# Reading a minibinder interface on a Panagrolaimus NTR domain-containing protein

The surface at stake is mostly one stretch of β-strand, Ile24 to Ile29 of the target, with Leu32, Glu34, Glu36 and Tyr58 beside it and Asp30, Lys69, Glu72 and Pro91 in nearby loops. It mixes a greasy strip (Leu27, Pro28, Ile29, Leu32) with a fringe of acidic residues. The target is the NTR domain-containing protein from Panagrolaimus, and the sequence used here may be one domain of it.

Target: MSDDQDRDIRIYCTADWIAEVKIIQVLPIDMLYEHEINYTKVYKMPSQFNETFPTTIYSHQQSSACGLKIPENTEDLLVGFINDNTGFSGPPGTMSIDACTYFYQEFKQKLKNGLFVNCTNYDKEQ

The binder is a 66-residue helical minibinder.

Starting binder: MTYVEKVQNMNEKEFEKLFKGFLKENGEKTTKEKAKKLMKRAKKAKPGSMFYKLVIQLADFLKKLQ

The two are predicted to dock like this:
């Protein structure tokens, strides 16, 4: 019970962005997939994007690198990250998603029902 | 003219044919409208950008078609 709350806090606060999207186009570029998206609803987005949200999401092609290909026309709630300066999962500062991030169906419903977490004091290193 | 320059200077019909073939080999599909958008993006792509890597891949694919 407290473990469920701790899990929800961890997922919400570890994620850099959370949004409902539709996949418009998938492009295999180098070792990555580039997903062009349309937003249907934004739950969490880094403030550096202001009002101009990115229209692409990167993922690796290989499952061994936590690769995740989201088929064209998929409409889903996604939880993801912002690429760092290494550029491993995409150009620095761009949105990424991977298959190794824990995510469960009930979490999606909680978000739709108004789940919000203040992450100001959350320590991601755990 | 290099193959990259050939891809970047293709007209809409040429690019759509190349791009559809490339995507088919990679298990993907596109439409005429999406291909036109991506052609414009490919024409503007600069070395060092992520999308330029796709232009290189298209150039390599074009070279194979002979």
């Amino acid at each position: 019970m407290s473990d469920d709350q701790d899990r929800d806090i961890r997922i919400y606060c570890t994620a850099d962005w959370i949004a409902e999207v539709k996949i418009i186009q998938v492009l295999p570029i180098d070792m990555l997939y580039e997903h062009e998206i349309n937003y249907t609803k934004v739950y969490k987005m880094p403030s550096q994007f202001n009002e101009t949200f990115p229209t692409t999401i990167y993922s690796h092609q290989q499952s061994s690198a936590c690769g995740l290909k989201i088929p064209e026309n998929t409409e889903d709630l996604l939880v993801g990250f912002i690429n760092d300066n290494t550029g491993f999962s995409g150009p620095p500062g761009t949105m990424s998603i991977d298959a190794c991030t824990y995510f469960y169906q009930e979490f999606k419903q909680k978000l739709k029902n108004g789940l919000f977490v203040n992450c100001t004091n959350y320590d991601k290193e755990q | 003219m290099t193959y990259v320059e050939k891809v970047q200077n293709m007209n809409e019909k040429e690019f759509e044919k190349l791009f559809k073939g490339f995507l088919k080999e990679n298990g993907e599909k596109t439409t005429k409208e999406k291909a036109k958008k991506l052609m414009k993006r490919a024409k503007k792509a600069k070395p060092g950008s992520m999308f330029y890597k796709l232009v290189i891949q298209l150039a390599d694919f074009l070279k194979k078609l002979q």

Both the structures and the changes in binding described here are a computational model's predictions; none of them has been observed in an experiment.

In the starting model, binder helix 2 lays Phe19 on target Leu27, and Phe22 and Asn26 on Pro28. The loop after it brings Glu28 to Val26 and Lys69. Helix 3 supplies Lys34, Lys37 and Arg41, which pair with Glu72, Glu36 and Glu34, while its Leu38 rests on Leu27. Helix 4 places Met50 and Leu54 near Ile29, Lys53 against Asp30, and Gln57 within hydrogen-bonding reach of the target backbone. Each trial below makes one mutation in the template, the best design so far.

## 1. Phenylalanine in place of Met50

Met50 sits on helix 4 of the binder and packs against target Ile29, Leu32, Tyr58 and Pro91. Phenylalanine keeps the position hydrophobic but swaps a flexible chain for a flat aromatic ring.

The mutation is predicted to be advantageous, a plain gain, and Phe50 is carried forward in the template. The new ring touches the same four target residues, and the neighbouring Phe51 now packs on Ile29 as well. A likely reason is that the broad, rigid ring fills this greasy pocket better than methionine does.

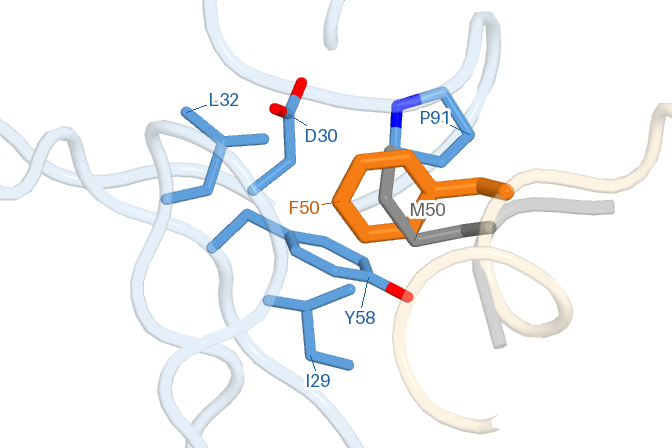
Phenylalanine in place of Met50, with the old side chain in gray, the new one in orange, and target residues including Ile29, Leu32, Tyr58 and Pro91 in blue. The close-ups each come from a single predicted structure, whose polar contacts are dashed; the text follows the consensus of the predictions, so the two can differ.

## 2. Isoleucine in place of Phe50

The same position is tried again, now starting from the phenylalanine that covers Ile29, Leu32, Tyr58 and Pro91. Isoleucine is just as water-averse, but smaller and not aromatic.

Predicted binding is greatly reduced, so Phe50 stays. Isoleucine still reaches Ile29, Tyr58 and Pro91 but loses Leu32, and Phe51 next door no longer rests on Ile29. Hydrophobicity alone seems not to be enough here; the side chain probably also needs size.

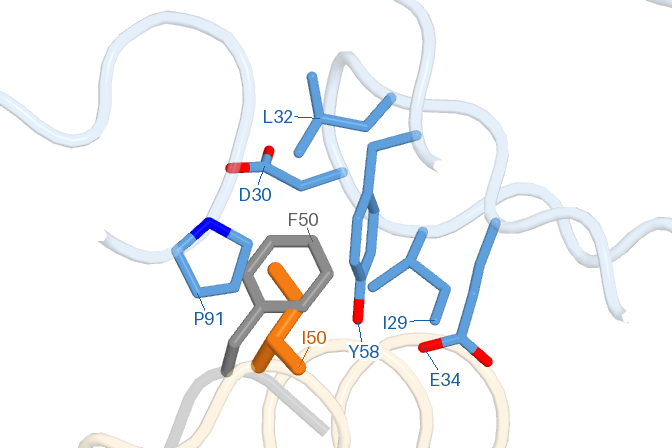
Isoleucine in place of Phe50, shown with target residues including Ile29, Leu32, Tyr58 and Pro91.

## 3. Tyrosine in place of Phe51

Phe51, also on helix 4, packs on target Ile29. Tyrosine keeps the ring and adds a hydroxyl group at its tip.

This mutation is predicted to be strongly damaging, and the template is unchanged. The model cannot place the tyrosine side chain with confidence, so the contact with Ile29 is no longer assured. The added polar group may be poorly suited to a spot where the original ring meets a purely hydrophobic residue.

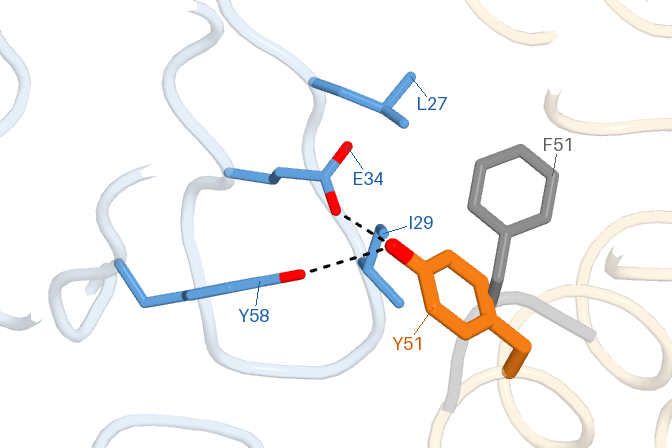
Tyrosine in place of Phe51, shown with target residues Leu27, Ile29, Glu34 and Tyr58.

## 4. Methionine in place of Phe51

Here the ring that packs on Ile29 gives way to methionine, which is hydrophobic, unbranched and flexible.

The result is another large predicted loss, and Phe51 remains. Again the new side chain has no reliable placement in the model. Methionine brings no polar group, so polarity cannot be the whole story at this position; losing the rigid aromatic ring is a plausible cause.

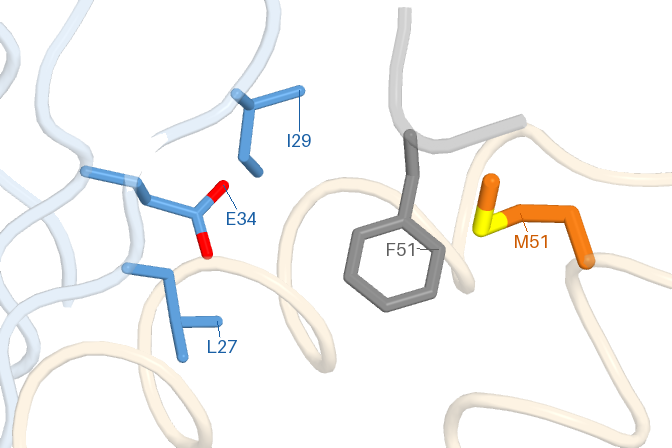
Methionine in place of Phe51, laid onto the earlier design's pose, with target residues Leu27, Ile29 and Glu34.

## 5. Arginine in place of Lys34

Lys34 on helix 3 does several jobs at once. It packs on target Ile24 and Gln25, hydrogen-bonds to the backbone of Ile24, and forms a salt bridge with Glu72. Arginine carries the same positive charge on a larger, differently shaped head group.

The swap is predicted to impair binding severely, and the template keeps Lys34. Arginine still packs on Ile24 and Gln25, but both the hydrogen bond and the salt bridge are gone. Positive charge by itself therefore appears insufficient, and the size and shape of lysine probably matter too.

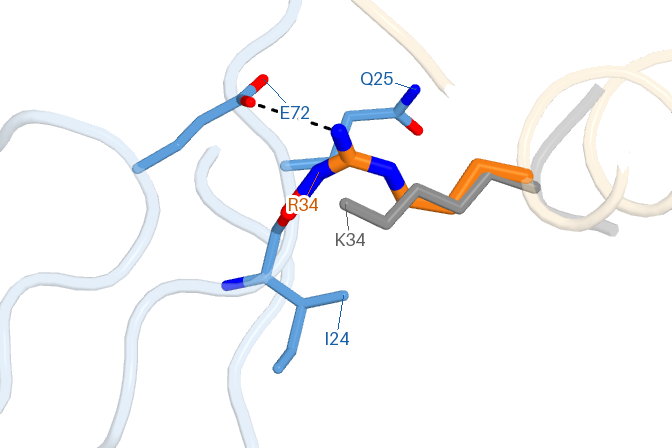
Arginine in place of Lys34, shown with target residues Ile24, Gln25 and Glu72.

## 6. Leucine in place of Phe51

Position 51 returns, with leucine replacing the phenylalanine that packs on Ile29. Leucine is hydrophobic and compact.

Predicted binding drops sharply, and Phe51 is retained. Leucine makes only marginal contact with Ile29, which fits the idea that a smaller side chain without a ring cannot cover this residue as well.

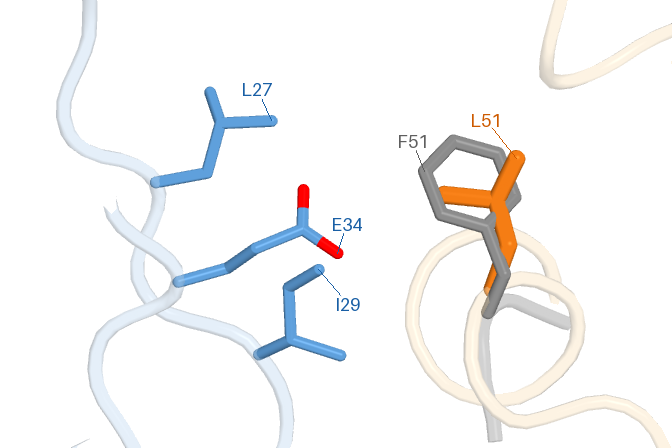
Leucine in place of Phe51, shown with target residues Leu27, Ile29 and Glu34.

## 7. Glutamine in place of Glu28

Glu28 lies in the loop between helices 2 and 3. It packs on target Val26 and forms a salt bridge with Lys69, yet it also sits close to Glu72, which has the same negative charge. Glutamine is similar in size but neutral.

The mutation is predicted to be tolerated, with binding essentially unchanged, and the template keeps Glu28. Glutamine hydrogen-bonds to the backbone of Val26 and packs on Lys69. Elsewhere, Leu23 gains contact with Pro28 while Thr30 loses its hydrogen bond to Gln25. Losing an attraction and a repulsion together may roughly balance out.

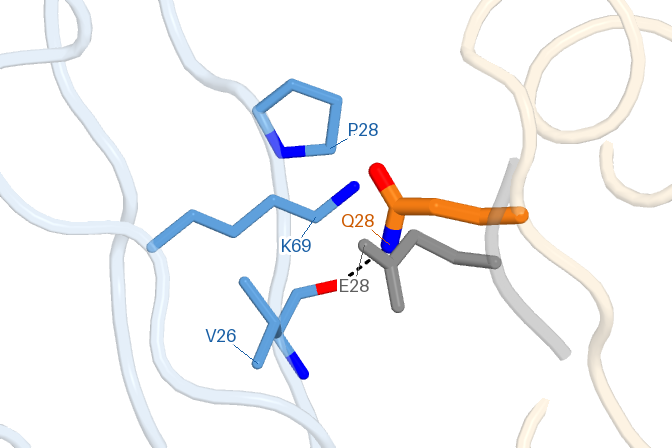
Glutamine in place of Glu28, shown with target residues Val26, Pro28 and Lys69.

## 8. Histidine in place of Arg41

Arg41 on helix 3 forms a salt bridge with target Glu34. Histidine is shorter and mostly uncharged at neutral pH.

A large predicted loss follows, and Arg41 stays. The model gives the histidine no dependable position, and the salt bridge disappears. The weaker positive charge and shorter reach are the likely problem beside an acidic residue.

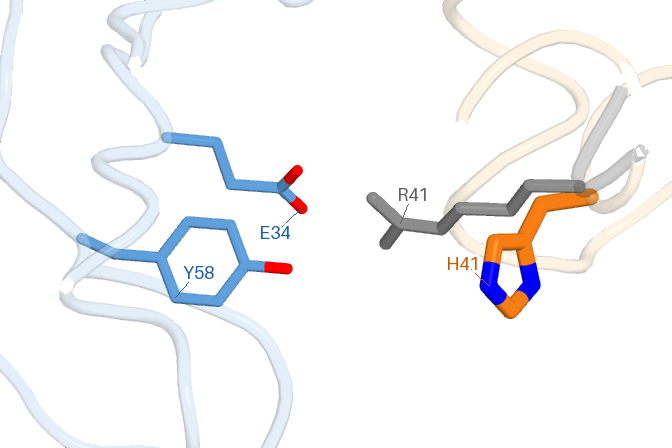
Histidine in place of Arg41, laid onto the earlier design's pose, with target residues Glu34 and Tyr58.

## 9. Asparagine in place of Leu38

Leu38 on helix 3 packs on target Leu27. Asparagine is close to it in size but polar, so the mutation gives up a greasy contact for hydrogen-bonding ability.

It is predicted to improve binding, again by a plain margin, and Asn38 joins Phe50 in the template. Asn38 hydrogen-bonds to Gln25, and the binder's Leu23 now packs on Leu27. In exchange, Thr30 loses its hydrogen bond to Gln25 and Lys34 its packing there. A polar partner for polar Gln25, with Leu27 still covered by other residues, plausibly accounts for the gain.

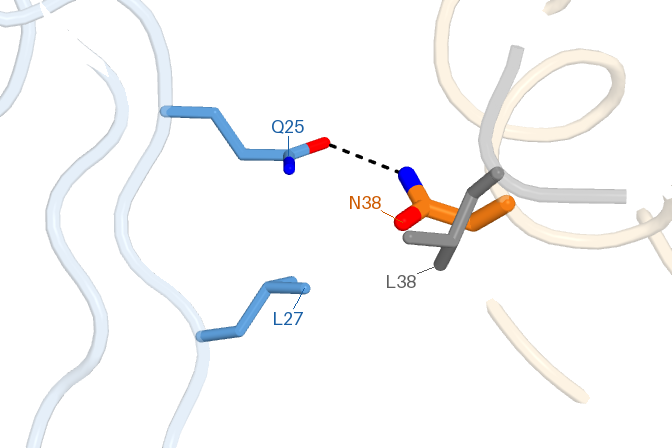
Asparagine in place of Leu38, shown with target residues Gln25 and Leu27.

## 10. Methionine in place of Phe19

Phe19 on helix 2 packs on target Leu27. Methionine is hydrophobic too, but flexible and without a ring.

Predicted binding is unchanged, and Phe19 stays in the template. Methionine makes no lasting contact with the target, so the original contact seems to contribute little. Leu23 also covers Leu27 in the template, which may soften the loss.

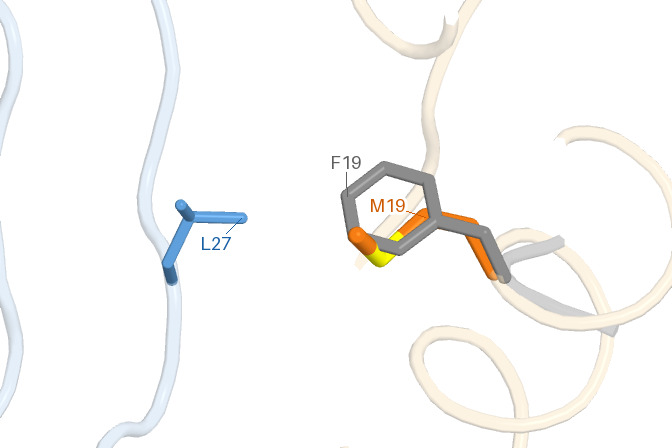
Methionine in place of Phe19, shown with target residue Leu27.

## 11. Tyrosine in place of Glu28

Back in the loop, Glu28 packs on Val26 and pairs with Lys69. Tyrosine replaces its negative charge with a large aromatic ring.

The model again sees no real difference, and Glu28 is kept. Tyrosine spreads over Val26, Tyr33, Lys69 and Glu72 and hydrogen-bonds to the backbone of Ile70. The backbones of Asn26 and Lys29 gain hydrogen bonds to Lys69 and Glu72, and Thr30 regains one to Gln25. Against that, Lys34 loses its salt bridge with Glu72 and Asn38 its hydrogen bond to Gln25. The new contacts may simply offset the lost ones.

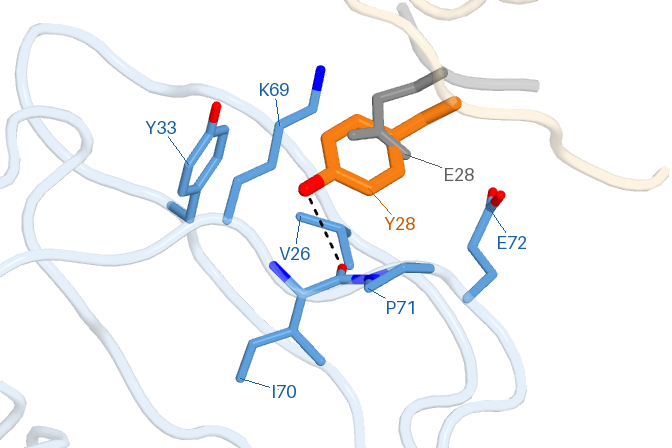
Tyrosine in place of Glu28, shown with target residues including Val26, Tyr33, Lys69, Ile70 and Glu72.

## 12. Histidine in place of Leu54

Leu54 on helix 4 packs on target Ile29. Histidine puts a polar ring in that place.

This is predicted to be damaging, though less so than the heaviest losses above, and Leu54 remains. Histidine still packs on Ile29, but Gln57 loses its hydrogen bond to the backbone of Pro28. A polar ring is probably a poor match for a hydrophobic isoleucine.

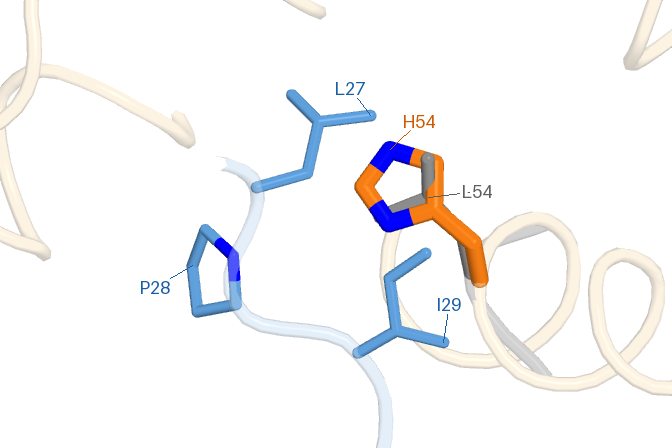
Histidine in place of Leu54, shown with target residues Leu27, Pro28 and Ile29.

## 13. Phenylalanine in place of Leu23

Leu23 on helix 2 packs on target Leu27. Phenylalanine is bulkier but equally hydrophobic.

Predicted binding is reduced by a plain margin, so Leu23 stays. Phe23 does pack on Leu27, but Phe19 lets go of that residue, and Phe22 and Asn26 both lose Pro28. The extra bulk probably crowds its neighbours away from the surface.

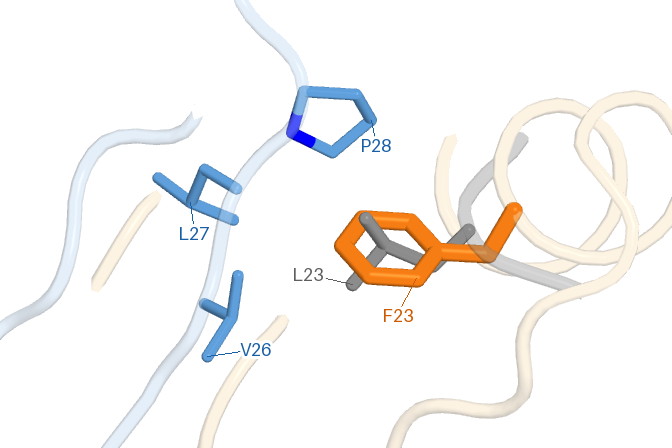
Phenylalanine in place of Leu23, shown with target residues Val26, Leu27 and Pro28.

## 14. Glutamate in place of Lys34

Lys34 packs on Ile24, hydrogen-bonds to its backbone and pairs with Glu72. Glutamate reverses the charge.

The predicted loss is large, and Lys34 is kept. Glu34 of the binder packs on Gln25 but sits near target Glu36, which is also negative. Thr30 gains a hydrogen bond to Gln25, while Asn38 loses its own and Leu54 leaves Ile29. Repulsion in this acidic neighbourhood is the likely reason.

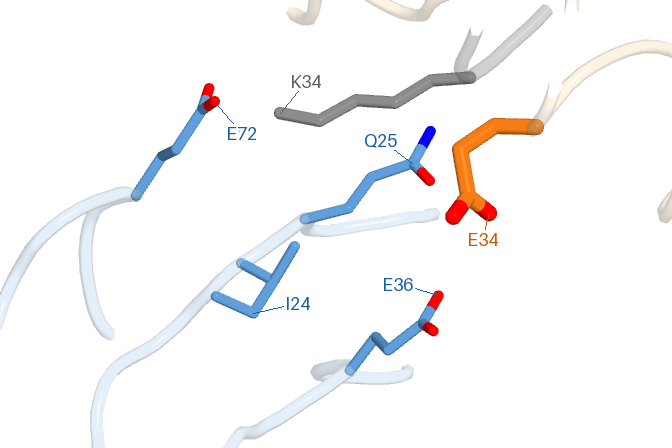
Glutamate in place of Lys34, shown with target residues Ile24, Gln25, Glu36 and Glu72.

## 15. Glutamine in place of Asn26

Asn26, near the end of helix 2, packs on target Pro28. Glutamine has the same chemistry on a slightly longer chain.

The change is predicted to be tolerated, with no meaningful shift, and Asn26 stays. Glutamine keeps the contact with Pro28. Phe22 and Gln57 lose theirs to that residue, and Glu28 no longer packs on Val26; why these losses cost so little is not clear from the contacts.

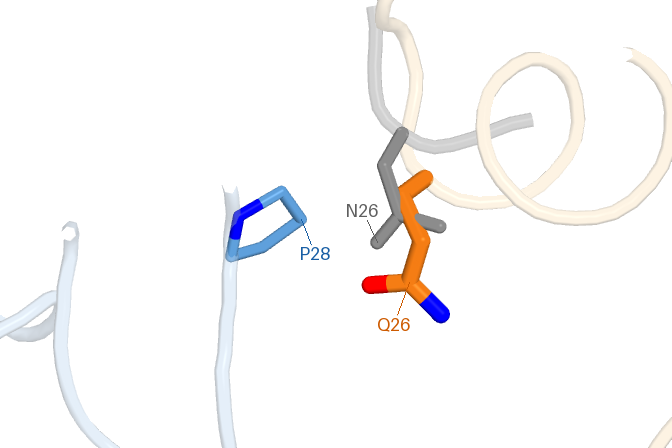
Glutamine in place of Asn26, shown with target residue Pro28.

## 16. Glutamate in place of Arg41

Arg41 pairs with target Glu34, and glutamate turns that positive charge negative.

The mutation is predicted to impair binding, and Arg41 remains. The new side chain finds no stable contact with the target, as expected when like charges face each other. The contacts don't show why this loss is smaller than histidine's at the same position.

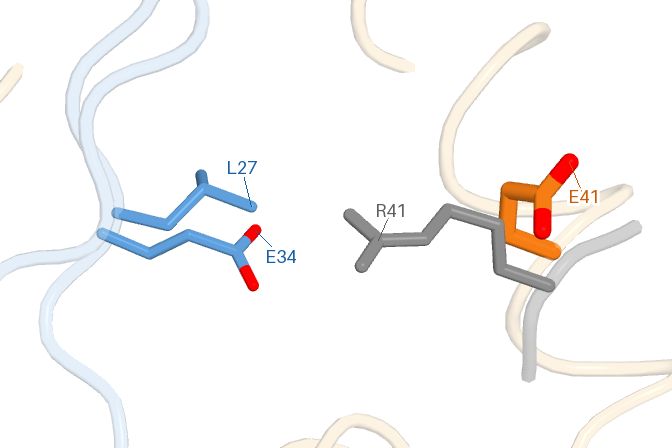
Glutamate in place of Arg41, shown with target residues Leu27 and Glu34.

## 17. Phenylalanine in place of Leu54

Leu54 packs on Ile29, and phenylalanine offers a larger hydrophobic surface there.

Predicted binding holds level, and the template keeps Leu54. Phe54 reaches both Leu27 and Ile29, but Phe22 loses its contact with Pro28. The wider reach and the lost contact may cancel.

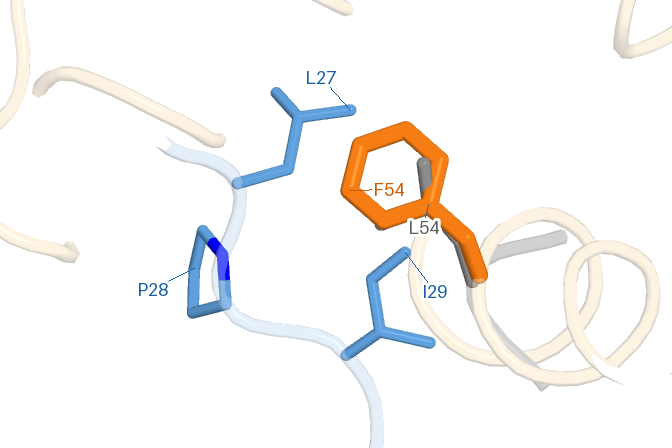
Phenylalanine in place of Leu54, shown with target residues Leu27, Pro28 and Ile29.

## 18. Leucine in place of Lys34

Lys34 once more gives up its packing on Ile24, its backbone hydrogen bond and its salt bridge with Glu72, this time to an uncharged, greasy leucine.

A severe predicted loss results, and Lys34 stays. The model finds no trustworthy position for the leucine, which cannot form either polar interaction.

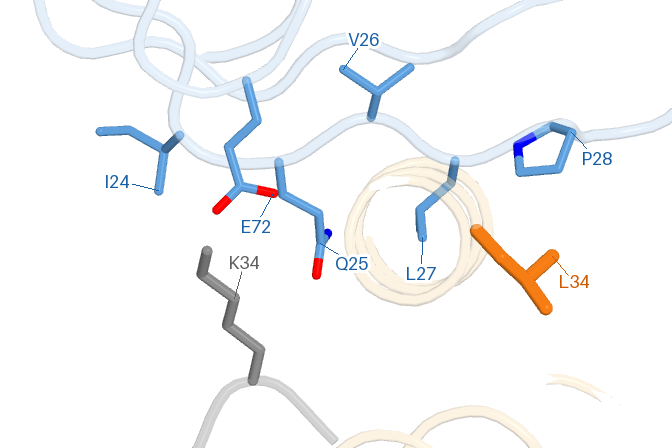
Leucine in place of Lys34, laid onto the earlier design's pose, with target residues including Ile24, Gln25 and Glu72.

## The final design

The best design is the one reached in trial 9, carrying phenylalanine at position 50 and asparagine at position 38. It is predicted to bind far better than the starting design.

Final binder: MTYVEKVQNMNEKEFEKLFKGFLKENGEKTTKEKAKKNMKRAKKAKPGSFFYKLVIQLADFLKKLQ

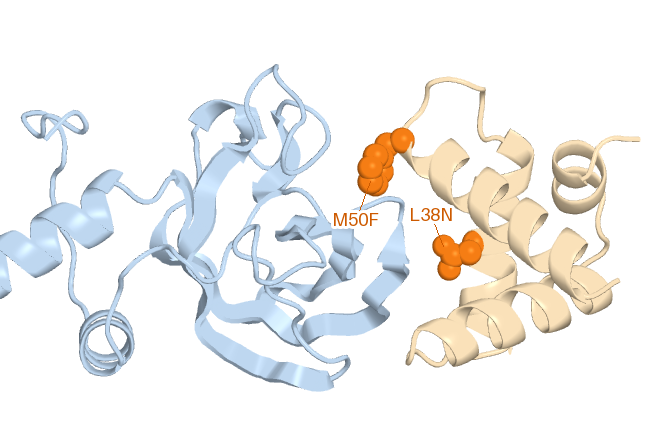
The whole final complex, with the target in pale blue, the binder in pale orange, and the side chains that differ from the start as orange spheres.

## What this target wants from a binder

The predictions favor large aromatic side chains where helix 4 meets the greasy patch. Position 50 does best with phenylalanine over Ile29, Leu32, Tyr58 and Pro91, ahead of methionine and isoleucine. Position 51 favors phenylalanine over tyrosine, methionine and leucine, so both the ring and its lack of a polar group seem to count. Position 54 is looser: leucine and phenylalanine score alike, while histidine is worse.

Along the acidic fringe, the predictions favor positive charge, but of a specific kind. Position 34 wants lysine; arginine, glutamate and leucine all lose its hydrogen bond to the Ile24 backbone and its salt bridge with Glu72. Position 41 wants arginine facing Glu34, with histidine and glutamate both worse. Lys37 and Lys53 pair with Glu36 and Asp30 in the model, but neither is tested.

Beside Gln25, asparagine at position 38 is favored over leucine, a reminder that a polar side chain can suit a polar spot within a mostly greasy strip. Helix 2 needs restraint: leucine at position 23 is preferred to bulkier phenylalanine, while positions 19 and 26 tolerate the single changes tried. Position 28 accepts glutamate, glutamine or tyrosine, which makes it a reasonable place to vary for other purposes.

What the predictions advise against, then, is negative charge facing the target's glutamates, shrinking the aromatic side chains at positions 50 and 51, and adding bulk at position 23.